Side-chain edits at the interface of a minibinder and an acyl-CoA thioester hydrolase

The target was an acyl-CoA thioester hydrolase from Chitinophaga, or possibly one domain of it: MIIKEPEALYTVRFSDCDPFGHLNNASYINYFMNAREDHLAATYNMHLKDYAVKGVGWVVAQHQISYLKPALVAEKVHIFSRVLEFSNNHILVEMWMTDEAKKKVKAFLWSKFVHIDLKTGKKAEHDEALLNLLGSIRVEHNGIDTFDQRVGAVLQSF

The starting design was a 66-residue helical minibinder: SIEEVGARLRQAFDKYLSKGITEEQAYDALRKAYDKHKDEPDYYTPEGQEKQFAEFVKELKKAYNQ

Structure prediction before any mutation:
């Protein structure tokens, strides 16, 4: 059975927080991006450097983020990710952060990744193996298509 | 000021790591100090932050002496 919602646990680092011990809003993106890379490696044996040696990679075209509850210094947080949509040249990844007990959602993120040729900077197409993987891990969603609707749906499950 | 207390927190954190406590011990001390004070009415004042700092140092010393 393939895991569609990989997760990992992270400690909110002191250097990433404001003086009141709240994770800086800009730092959330870094936590999410690092977590997605970790999820790809640990769950799918996908290592971004392997694609880079083939001359391809991904860039973020867009982030949409909601800050729902503060993540606190030294707190352990879970970060989850899943593929919501994809095409020949993009991947929409949905991610969220919870407290350690998985009782409260702290933040919710959509990231749109665009596949690129690293030499030219132009769009590249996902190869057949990657399209098959994306198809196998993409989650079904219940006709909820906007960022705000997805935030609401996830919050209601908590 | 709040920034001055924040700088002293960082200095204490780095000091005790250099004295040999583990990163896990330093984060445990920091979390305990924040949990004790984060819900107090004066938390967002310089005075409240000084109280939290003092608690942090107390917890760091406990970790170092174990």
């Amino acid at each position: 059975m393939i895991i569609k919602e990989p997760e990992a646990l992270y400690t909110v680092r002191f250097s990433d927080c404001d003086p009141f011990g709240h994770l800086n809003n800009a730092s959330y993106i870094n936590y999410f991006m690092n977590a997605r890379e970790d999820h790809l490696a640990a769950t799918y044996n996908m290592h971004l450097k392997d694609y880079a040696v083939k001359g391809v990679g991904w860039v973020v075209a867009q982030h949409q983020i909601s800050y729902l509850k503060p993540a606190l210094v030294a707190e352990k947080v879970h970060i989850f990710s899943r593929v919501l949509e994809f095409s020949n040249n993009h991947i929409l990844v949905e991610m969220w952060m919870t407290d350690e007990a998985k009782k409260k959602v702290k933040a919710f993120l959509w990231s749109k990744f665009v596949h690129i040729d690293l030499k030219t900077g132009k769009k590249a197409e996902h190869d057949e193996a990657l399209l098959n993987l994306l198809g196998s891990i993409r989650v079904e969603h219940n006709g909820i298509d906007t960022f705000d609707q997805r935030v609401g749906a996830v919050l209601q499950s908590f | 000021s709040i920034e001055e207390v924040g700088a002293r927190l960082r200095q204490a954190f780095d000091k005790y790591l250099s004295k040999g406590i583990t990163e896990e011990q330093a984060y445990d001390a920091l979390r305990k100090a924040y949990d004790k004070h984060k819900d107090e009415p004066d938390y967002y004042t310089p005075e409240g932050q000084e109280k939290q700092f003092a608690e942090f140092v107390k917890e760091l010393k406990k970790a170092y002496n174990q």

The site consisted largely of loops. One stretch of the target offered the charged Arg13 and the rings of Phe14, Pro19 and Phe20, followed by Gly21 and His22. A second supplied the nonpolar Leu72, Val73 and Ala74. All structures and binding changes described here were computational predictions, not experimental observations.

The first trial, p.Leu30Asp, ranked worse than the start. Leu30, in the binder's second helix, had rested against target Phe14 and Val73, whereas the variant could not be placed reliably. A carboxylate was probably costly to bury between these nonpolar side chains.

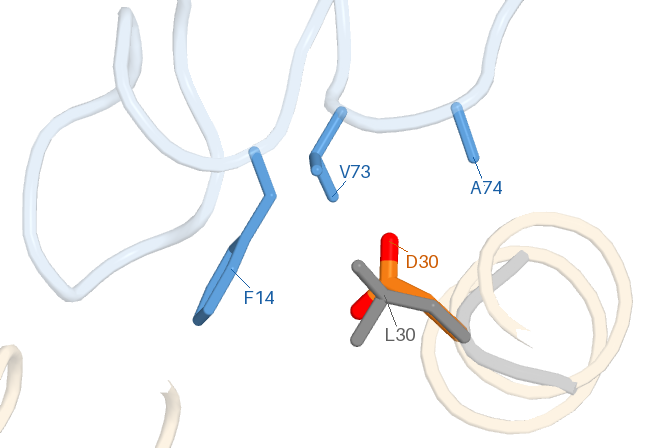
p.Leu30Asp laid onto the earlier pose, with the old side chain gray, the new one orange, and target Phe14, Val73 and Ala74 blue. Only one of the repeated predictions is pictured each time, with dashes for its possible hydrogen bonds; the discussion ignores those that don't recur across predictions.

At the same position, p.Leu30Phe was disfavored by the calculation. The leucine's contacts with target Phe14 and Val73 gave way to an uncertain binding mode. Phenylalanine is also hydrophobic, so its larger ring may have fitted poorly among the starting design's other side chains.

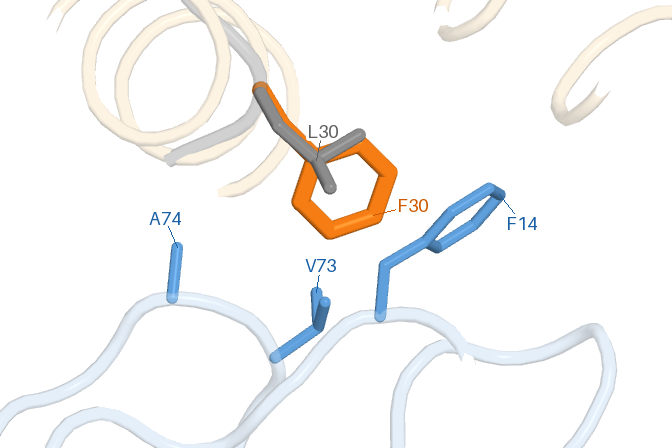
p.Leu30Phe overlaid on the earlier pose, beside target Phe14, Val73 and Ala74.

With p.Tyr27Phe, computed binding went down. Tyr27, a turn earlier in the binder's helix, had touched target Arg13, Phe14 and Ala74 and formed hydrogen bonds to Arg13 and the Phe14 backbone. Removing its hydroxyl left no dependable pose, suggesting that these bonds helped position the binder.

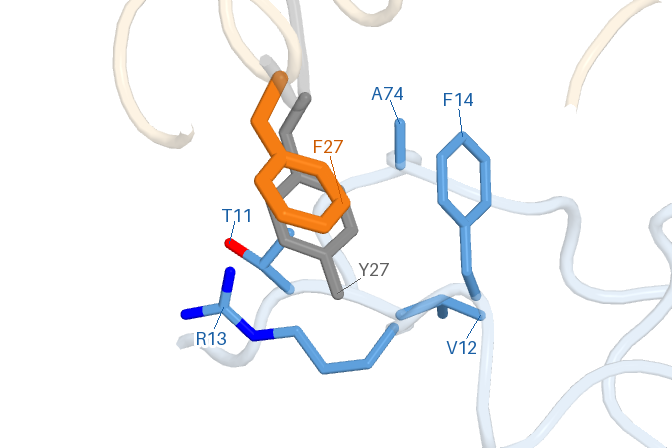
p.Tyr27Phe near target Arg13, Phe14 and Ala74.

The pair p.Arg10Phe + p.Tyr43Asn was predicted to be harmful. Arg10, in the binder's first helix, had lain against target Phe14, while binder loop residue Tyr43 had touched target Phe20 and hydrogen-bonded to its backbone. The variant's placement was uncertain, and either edit could have been responsible.

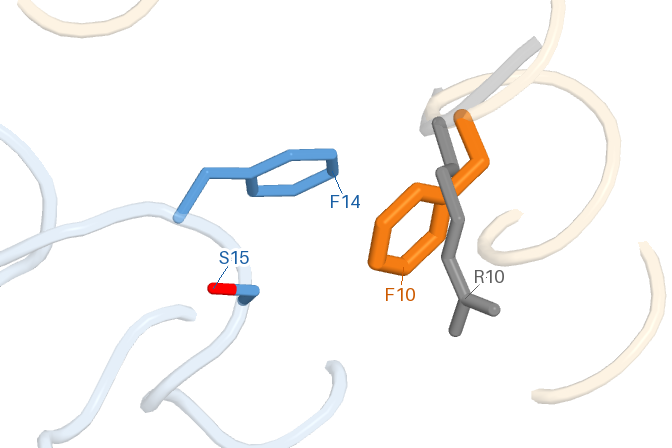
p.Arg10Phe superimposed on the earlier pose, with target Phe14 and Ser15.

Next, p.Glu23Leu ranked worse. Glu23, in the binder's second helix, had formed a salt bridge with target Arg13, and the leucine variant had no well-defined pose. Leaving that arginine without an acidic partner was a plausible cause.

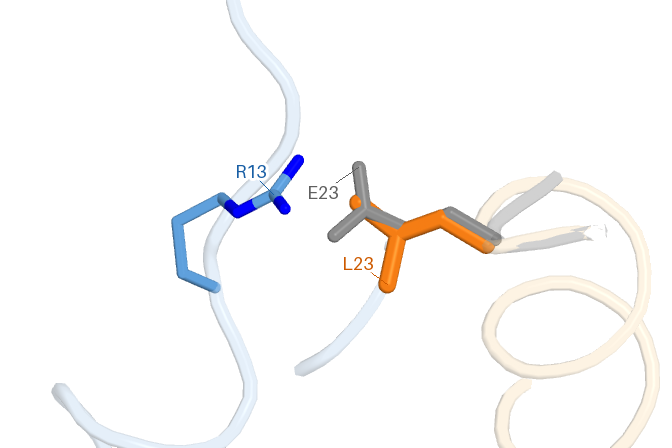
p.Glu23Leu on the earlier pose, opposite target Arg13.

The calculation disfavored p.Leu9Tyr + p.Tyr43Phe. Binder Leu9 had only grazed target Phe14 from the first helix, and tyrosine added bulk there. Phenylalanine at binder position 43 kept the ring but lacked a hydroxyl for the target's Phe20 backbone. No trustworthy complex emerged, and the two effects could not be separated.

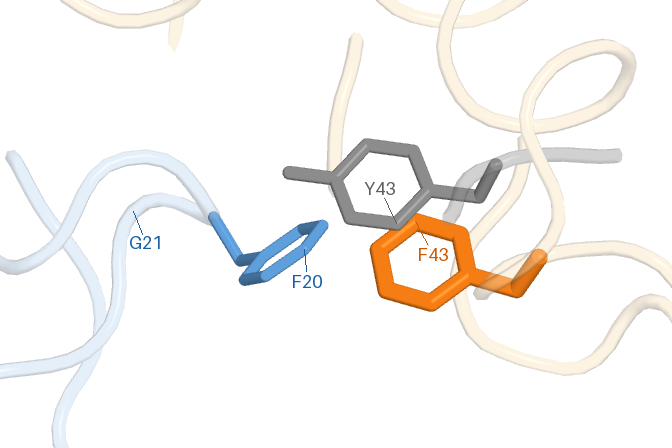
p.Tyr43Phe beside target Phe20 and Gly21.

For p.Arg10Val + p.Glu24Met, computed binding fell. Binder Arg10 had contacted target Phe14, while binder Glu24, in the second helix, had no consistent partner on the target. Valine is short and suits helices poorly, but with two edits and an unresolved pose, this was only one possible explanation.

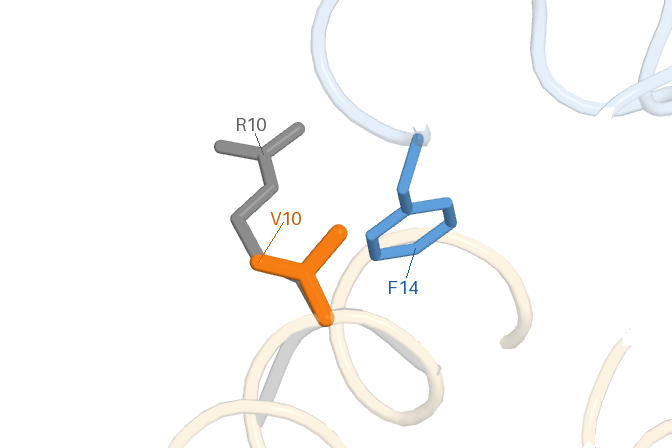
p.Arg10Val laid onto the earlier pose, near target Phe14.

The single edit p.Arg10Leu was predicted to be harmful. Leucine suits helices and might have replaced the arginine's contact with target Phe14, yet the binder found no reliable position. This suggested that length or charge mattered more here than hydrophobicity.

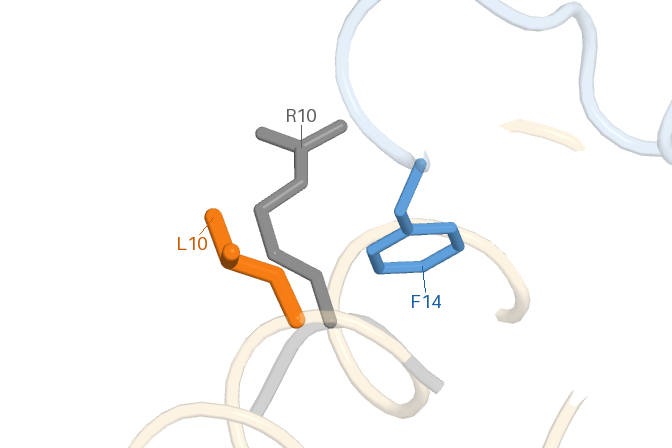
p.Arg10Leu and target Phe14, shown in the earlier pose.

The combination p.Tyr27Phe + p.Arg31Met ranked about level with the start, which remained the best design so far. The binder shifted: its Phe27 met target Thr11 and Arg13 without the tyrosine's hydrogen bonds, and its residue 31 exchanged target Ala74 for Thr11 and Lys76. Binder Glu23 lost its salt bridge, Ile2 left target Phe20 for Leu72, and binder Glu3 reached target Phe20 and His22. The new contacts may have offset those lost.

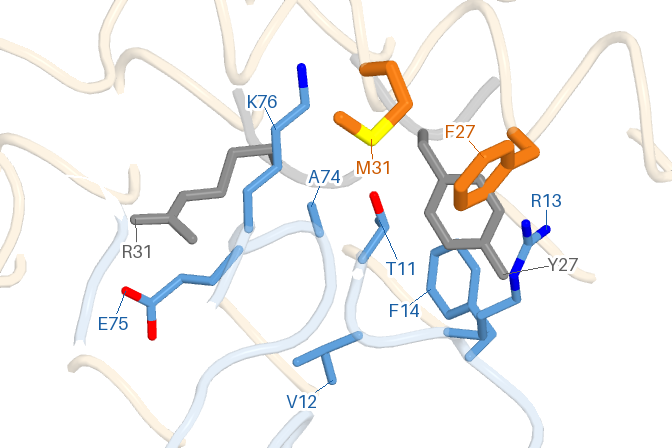
p.Tyr27Phe + p.Arg31Met among target Thr11, Arg13, Phe14, Ala74 and Lys76.

The pair p.Tyr27Asp + p.Leu30Phe ranked far better and became the best design so far. Binder Asp27 kept the hydrogen bond to the target's Phe14 backbone and formed a salt bridge with target Arg13, while binder Glu23 lost its own. Binder Phe30 retained target Phe14 and Val73 and also reached Gly21. Among other adjustments, binder Arg31 gained a contact with target Leu72 and a hydrogen bond to the Val73 backbone, and binder Leu9 met target Pro19.

Since p.Leu30Phe alone had been disfavored, its effect depended on its neighbor. Positions 27 and 30 lie about one helical turn apart, and the smaller aspartate may have made room for the ring while supplying a charge suited to the target's arginine.

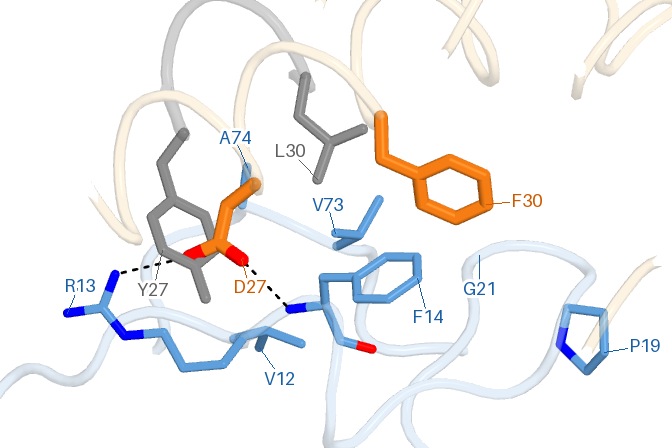
p.Tyr27Asp + p.Leu30Phe facing target Arg13, Phe14, Gly21, Val73 and Ala74.

On that background, p.Arg10Lys + p.Gln49Leu raised computed binding, and both edits were carried forward. Binder residue 10 stayed positive and only brushed target Phe14 before and after. In the binder's third helix, Gln49 had touched target Phe20, whereas Leu49 covered Pro19 as well. Binder Tyr44 gained a contact with target His22, though binder Gln52 lost its hydrogen bond to the target's Pro19 backbone. Better nonpolar packing by the leucine was a reasonable explanation, but neither edit was tested alone.

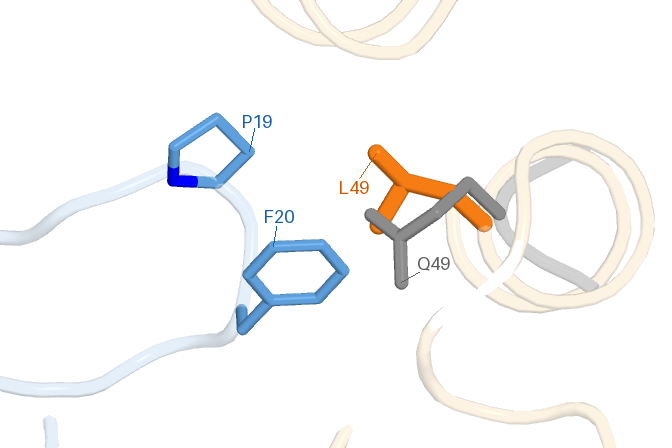
p.Gln49Leu alongside target Pro19 and Phe20.

With p.Ile2Thr + p.Lys10Phe, computed binding dropped sharply. Ile2, at the start of the binder's first helix, had leaned on target Phe20, and binder Lys10 had made marginal contact with target Phe14. The variant lacked a credible pose, which could have reflected the smaller, more polar threonine, another hydrophobic residue at position 10, or both.

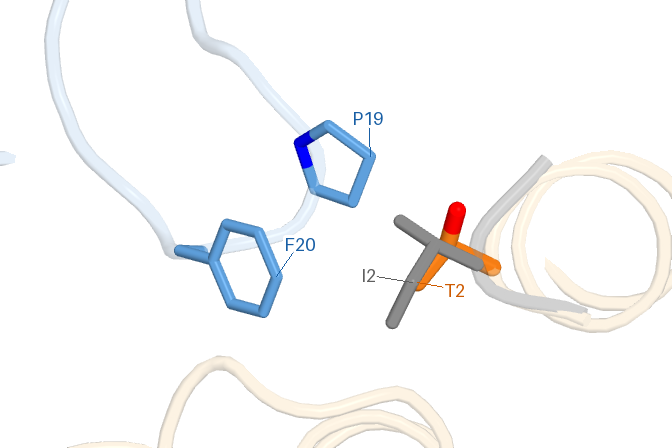
p.Ile2Thr overlaid on the earlier pose, with target Pro19 and Phe20.

The trial of p.Phe13Ile + p.Tyr43Met was strongly disfavored. It removed two binder rings, that of Phe13 against target Phe14 and that of Tyr43 against target Phe20, along with the tyrosine's hydrogen-bonding hydroxyl. The complex could no longer be modelled with confidence, and each edit's share was unknown.

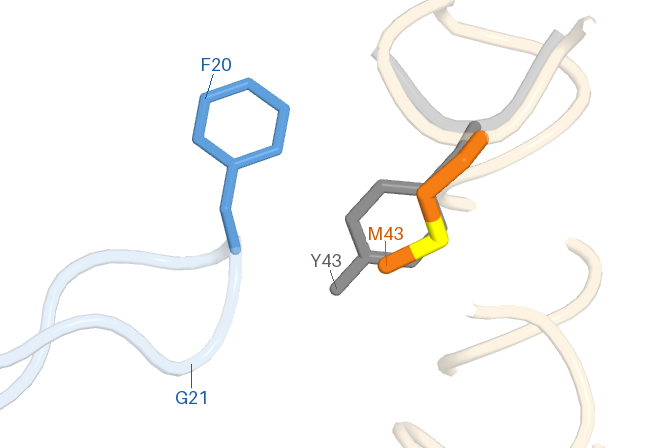
p.Tyr43Met next to target Phe20 and Gly21.

In the first helix, p.Leu9Phe + p.Phe13Lys ranked far worse. Both original binder residues had touched target Phe14, and the leucine had also reached target Pro19. The variant's placement was doubtful, perhaps because of crowding at position 9 or a charge in the nonpolar surroundings of position 13.

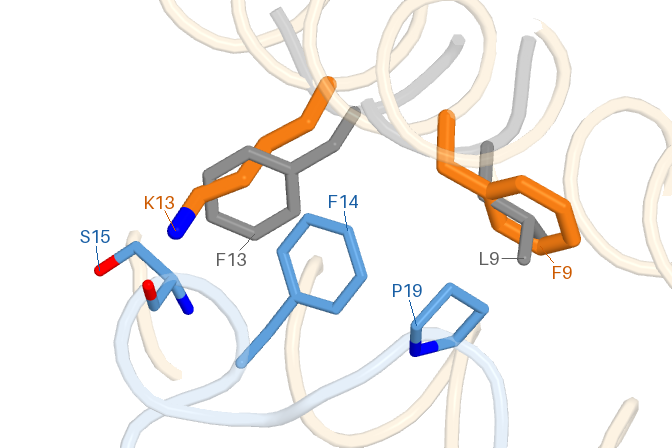
p.Leu9Phe + p.Phe13Lys near target Phe14, Ser15 and Pro19.

On its own, p.Phe13Val was predicted to be harmful. The valine still touched target Phe14, and binder Ile2, Phe30 and Gln52 even gained interactions with target Pro19. The contacts therefore did not explain the decline, although valine probably covered less of the target's ring than phenylalanine had.

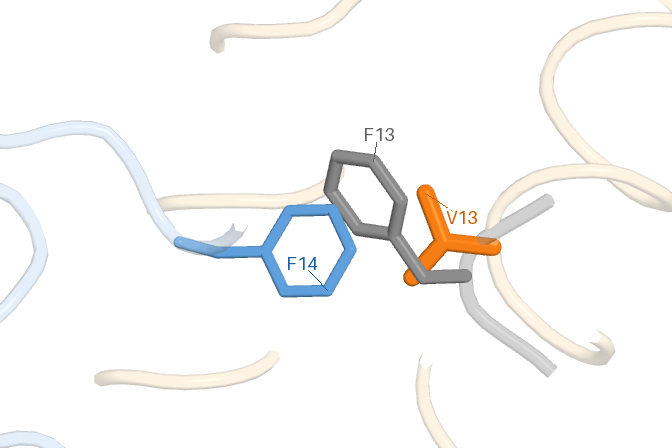
p.Phe13Val opposite target Phe14.

In the third helix, p.Leu49Ile + p.Phe56Tyr lowered computed binding. Binder Ile49 kept the contact with target Phe20 but lost Pro19, while binder residue 56 touched target Phe14 with either ring. The altered branching or the added hydroxyl could have disturbed the fit.

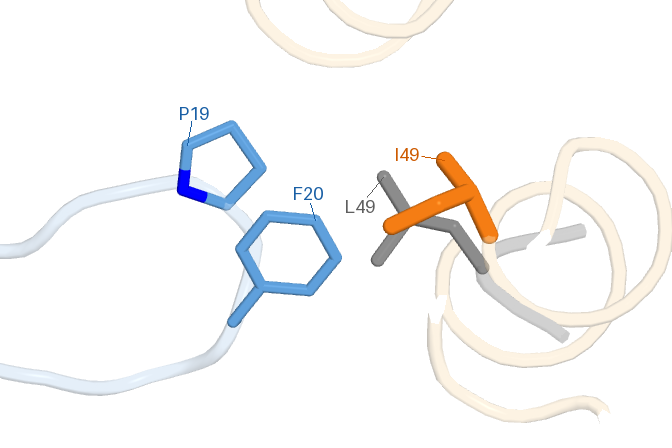
p.Leu49Ile beside target Pro19 and Phe20.

The edit p.Leu9Gln was strongly favored by the calculation and joined the best design so far. Glutamine preserved the leucine's contacts with target Phe14 and Pro19 and added a hydrogen bond to the Pro19 backbone. Binder Gln52 also regained its bond to that backbone, and binder Ile2 came against the same proline. Proline's backbone offers a carbonyl oxygen but no NH, so the glutamine amide presumably served as a donor while its methylene groups maintained the packing.

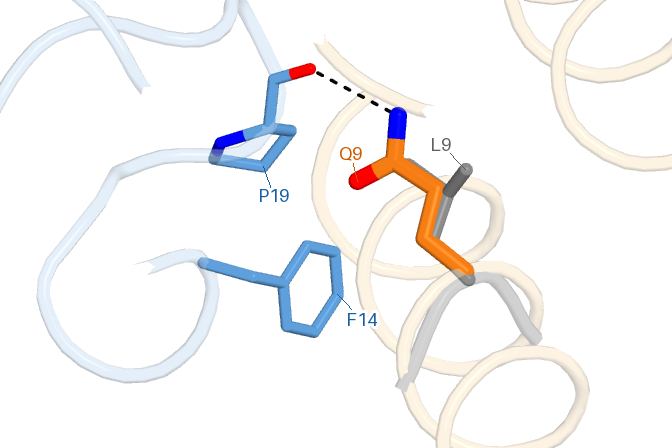
p.Leu9Gln with target Phe14 and Pro19.

The reversion p.Asp27Tyr ranked far worse. Tyrosine kept the hydrogen bond to the target's Phe14 backbone and added packing against that residue, but could not form the salt bridge with target Arg13. Binder Gln9 lost target Phe14, and binder Arg31 lost its packing against target Leu72 and Ala74. This trial isolated the value of Asp27 in this background, which probably came from both its charge and its small size.

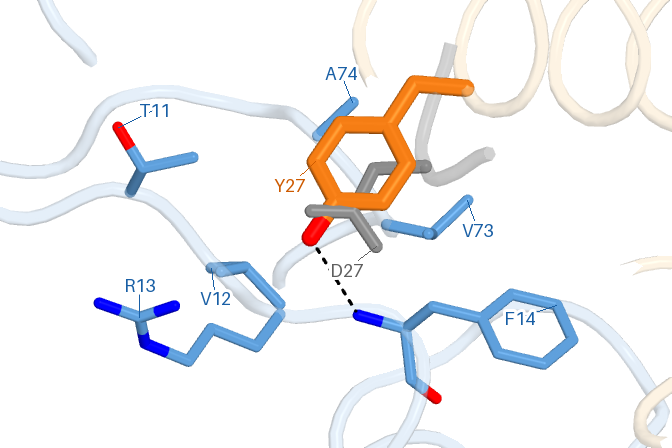
p.Asp27Tyr among target Arg13, Phe14, Val73 and Ala74.

The reversion p.Phe30Leu was disfavored. Leucine still touched target Phe14 and Val73 but fell short of Gly21, and a new hydrogen bond from binder Tyr44 to target His22 evidently did not compensate. With aspartate at position 27, the larger ring seemed to fill space beside the glycine.

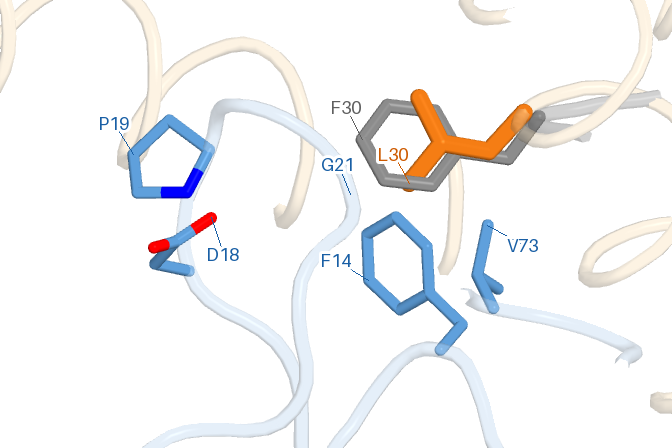
p.Phe30Leu near target Phe14, Pro19, Gly21 and Val73.

The best design overall carried p.Leu9Gln + p.Arg10Lys + p.Tyr27Asp + p.Leu30Phe + p.Gln49Leu. It ranked far better than the start, and its interface was predicted with confidence.

Its sequence was: SIEEVGARQKQAFDKYLSKGITEEQADDAFRKAYDKHKDEPDYYTPEGLEKQFAEFVKELKKAYNQ

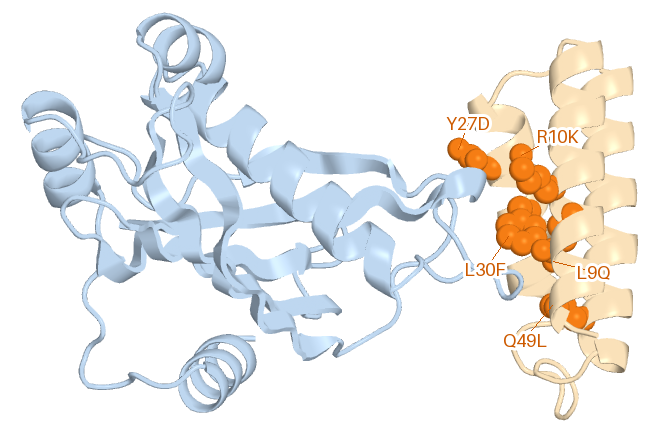
The whole final complex, with the target pale blue, the binder pale orange, and side chains that differ from the start as orange spheres.

Taken together, the predictions favored a binder that surrounded the target's rings with closely fitted, mostly nonpolar side chains. Binder Phe13, Phe30 and Phe56 gathered around target Phe14, while binder Ile2, Tyr43, Tyr44 and Leu49 covered target Phe20. Polar groups were favored where they had a specific partner, above all a small acid at binder position 27 for target Arg13 and the Phe14 backbone, and glutamine at position 9 for the target's Pro19 backbone. Binder Arg31, Tyr43 and Gln52 supplied further hydrogen bonds to the target's main chain.

The predictions argued against aspartate at binder position 30, a smaller residue at 13 and hydrophobic replacements for the basic residue at 10. Variants lacking binder Ile2 or Tyr43 also fared poorly, although each carried a second edit. Positions 27 and 30 were best chosen together, since phenylalanine at 30 was favored beside aspartate and disfavored beside tyrosine.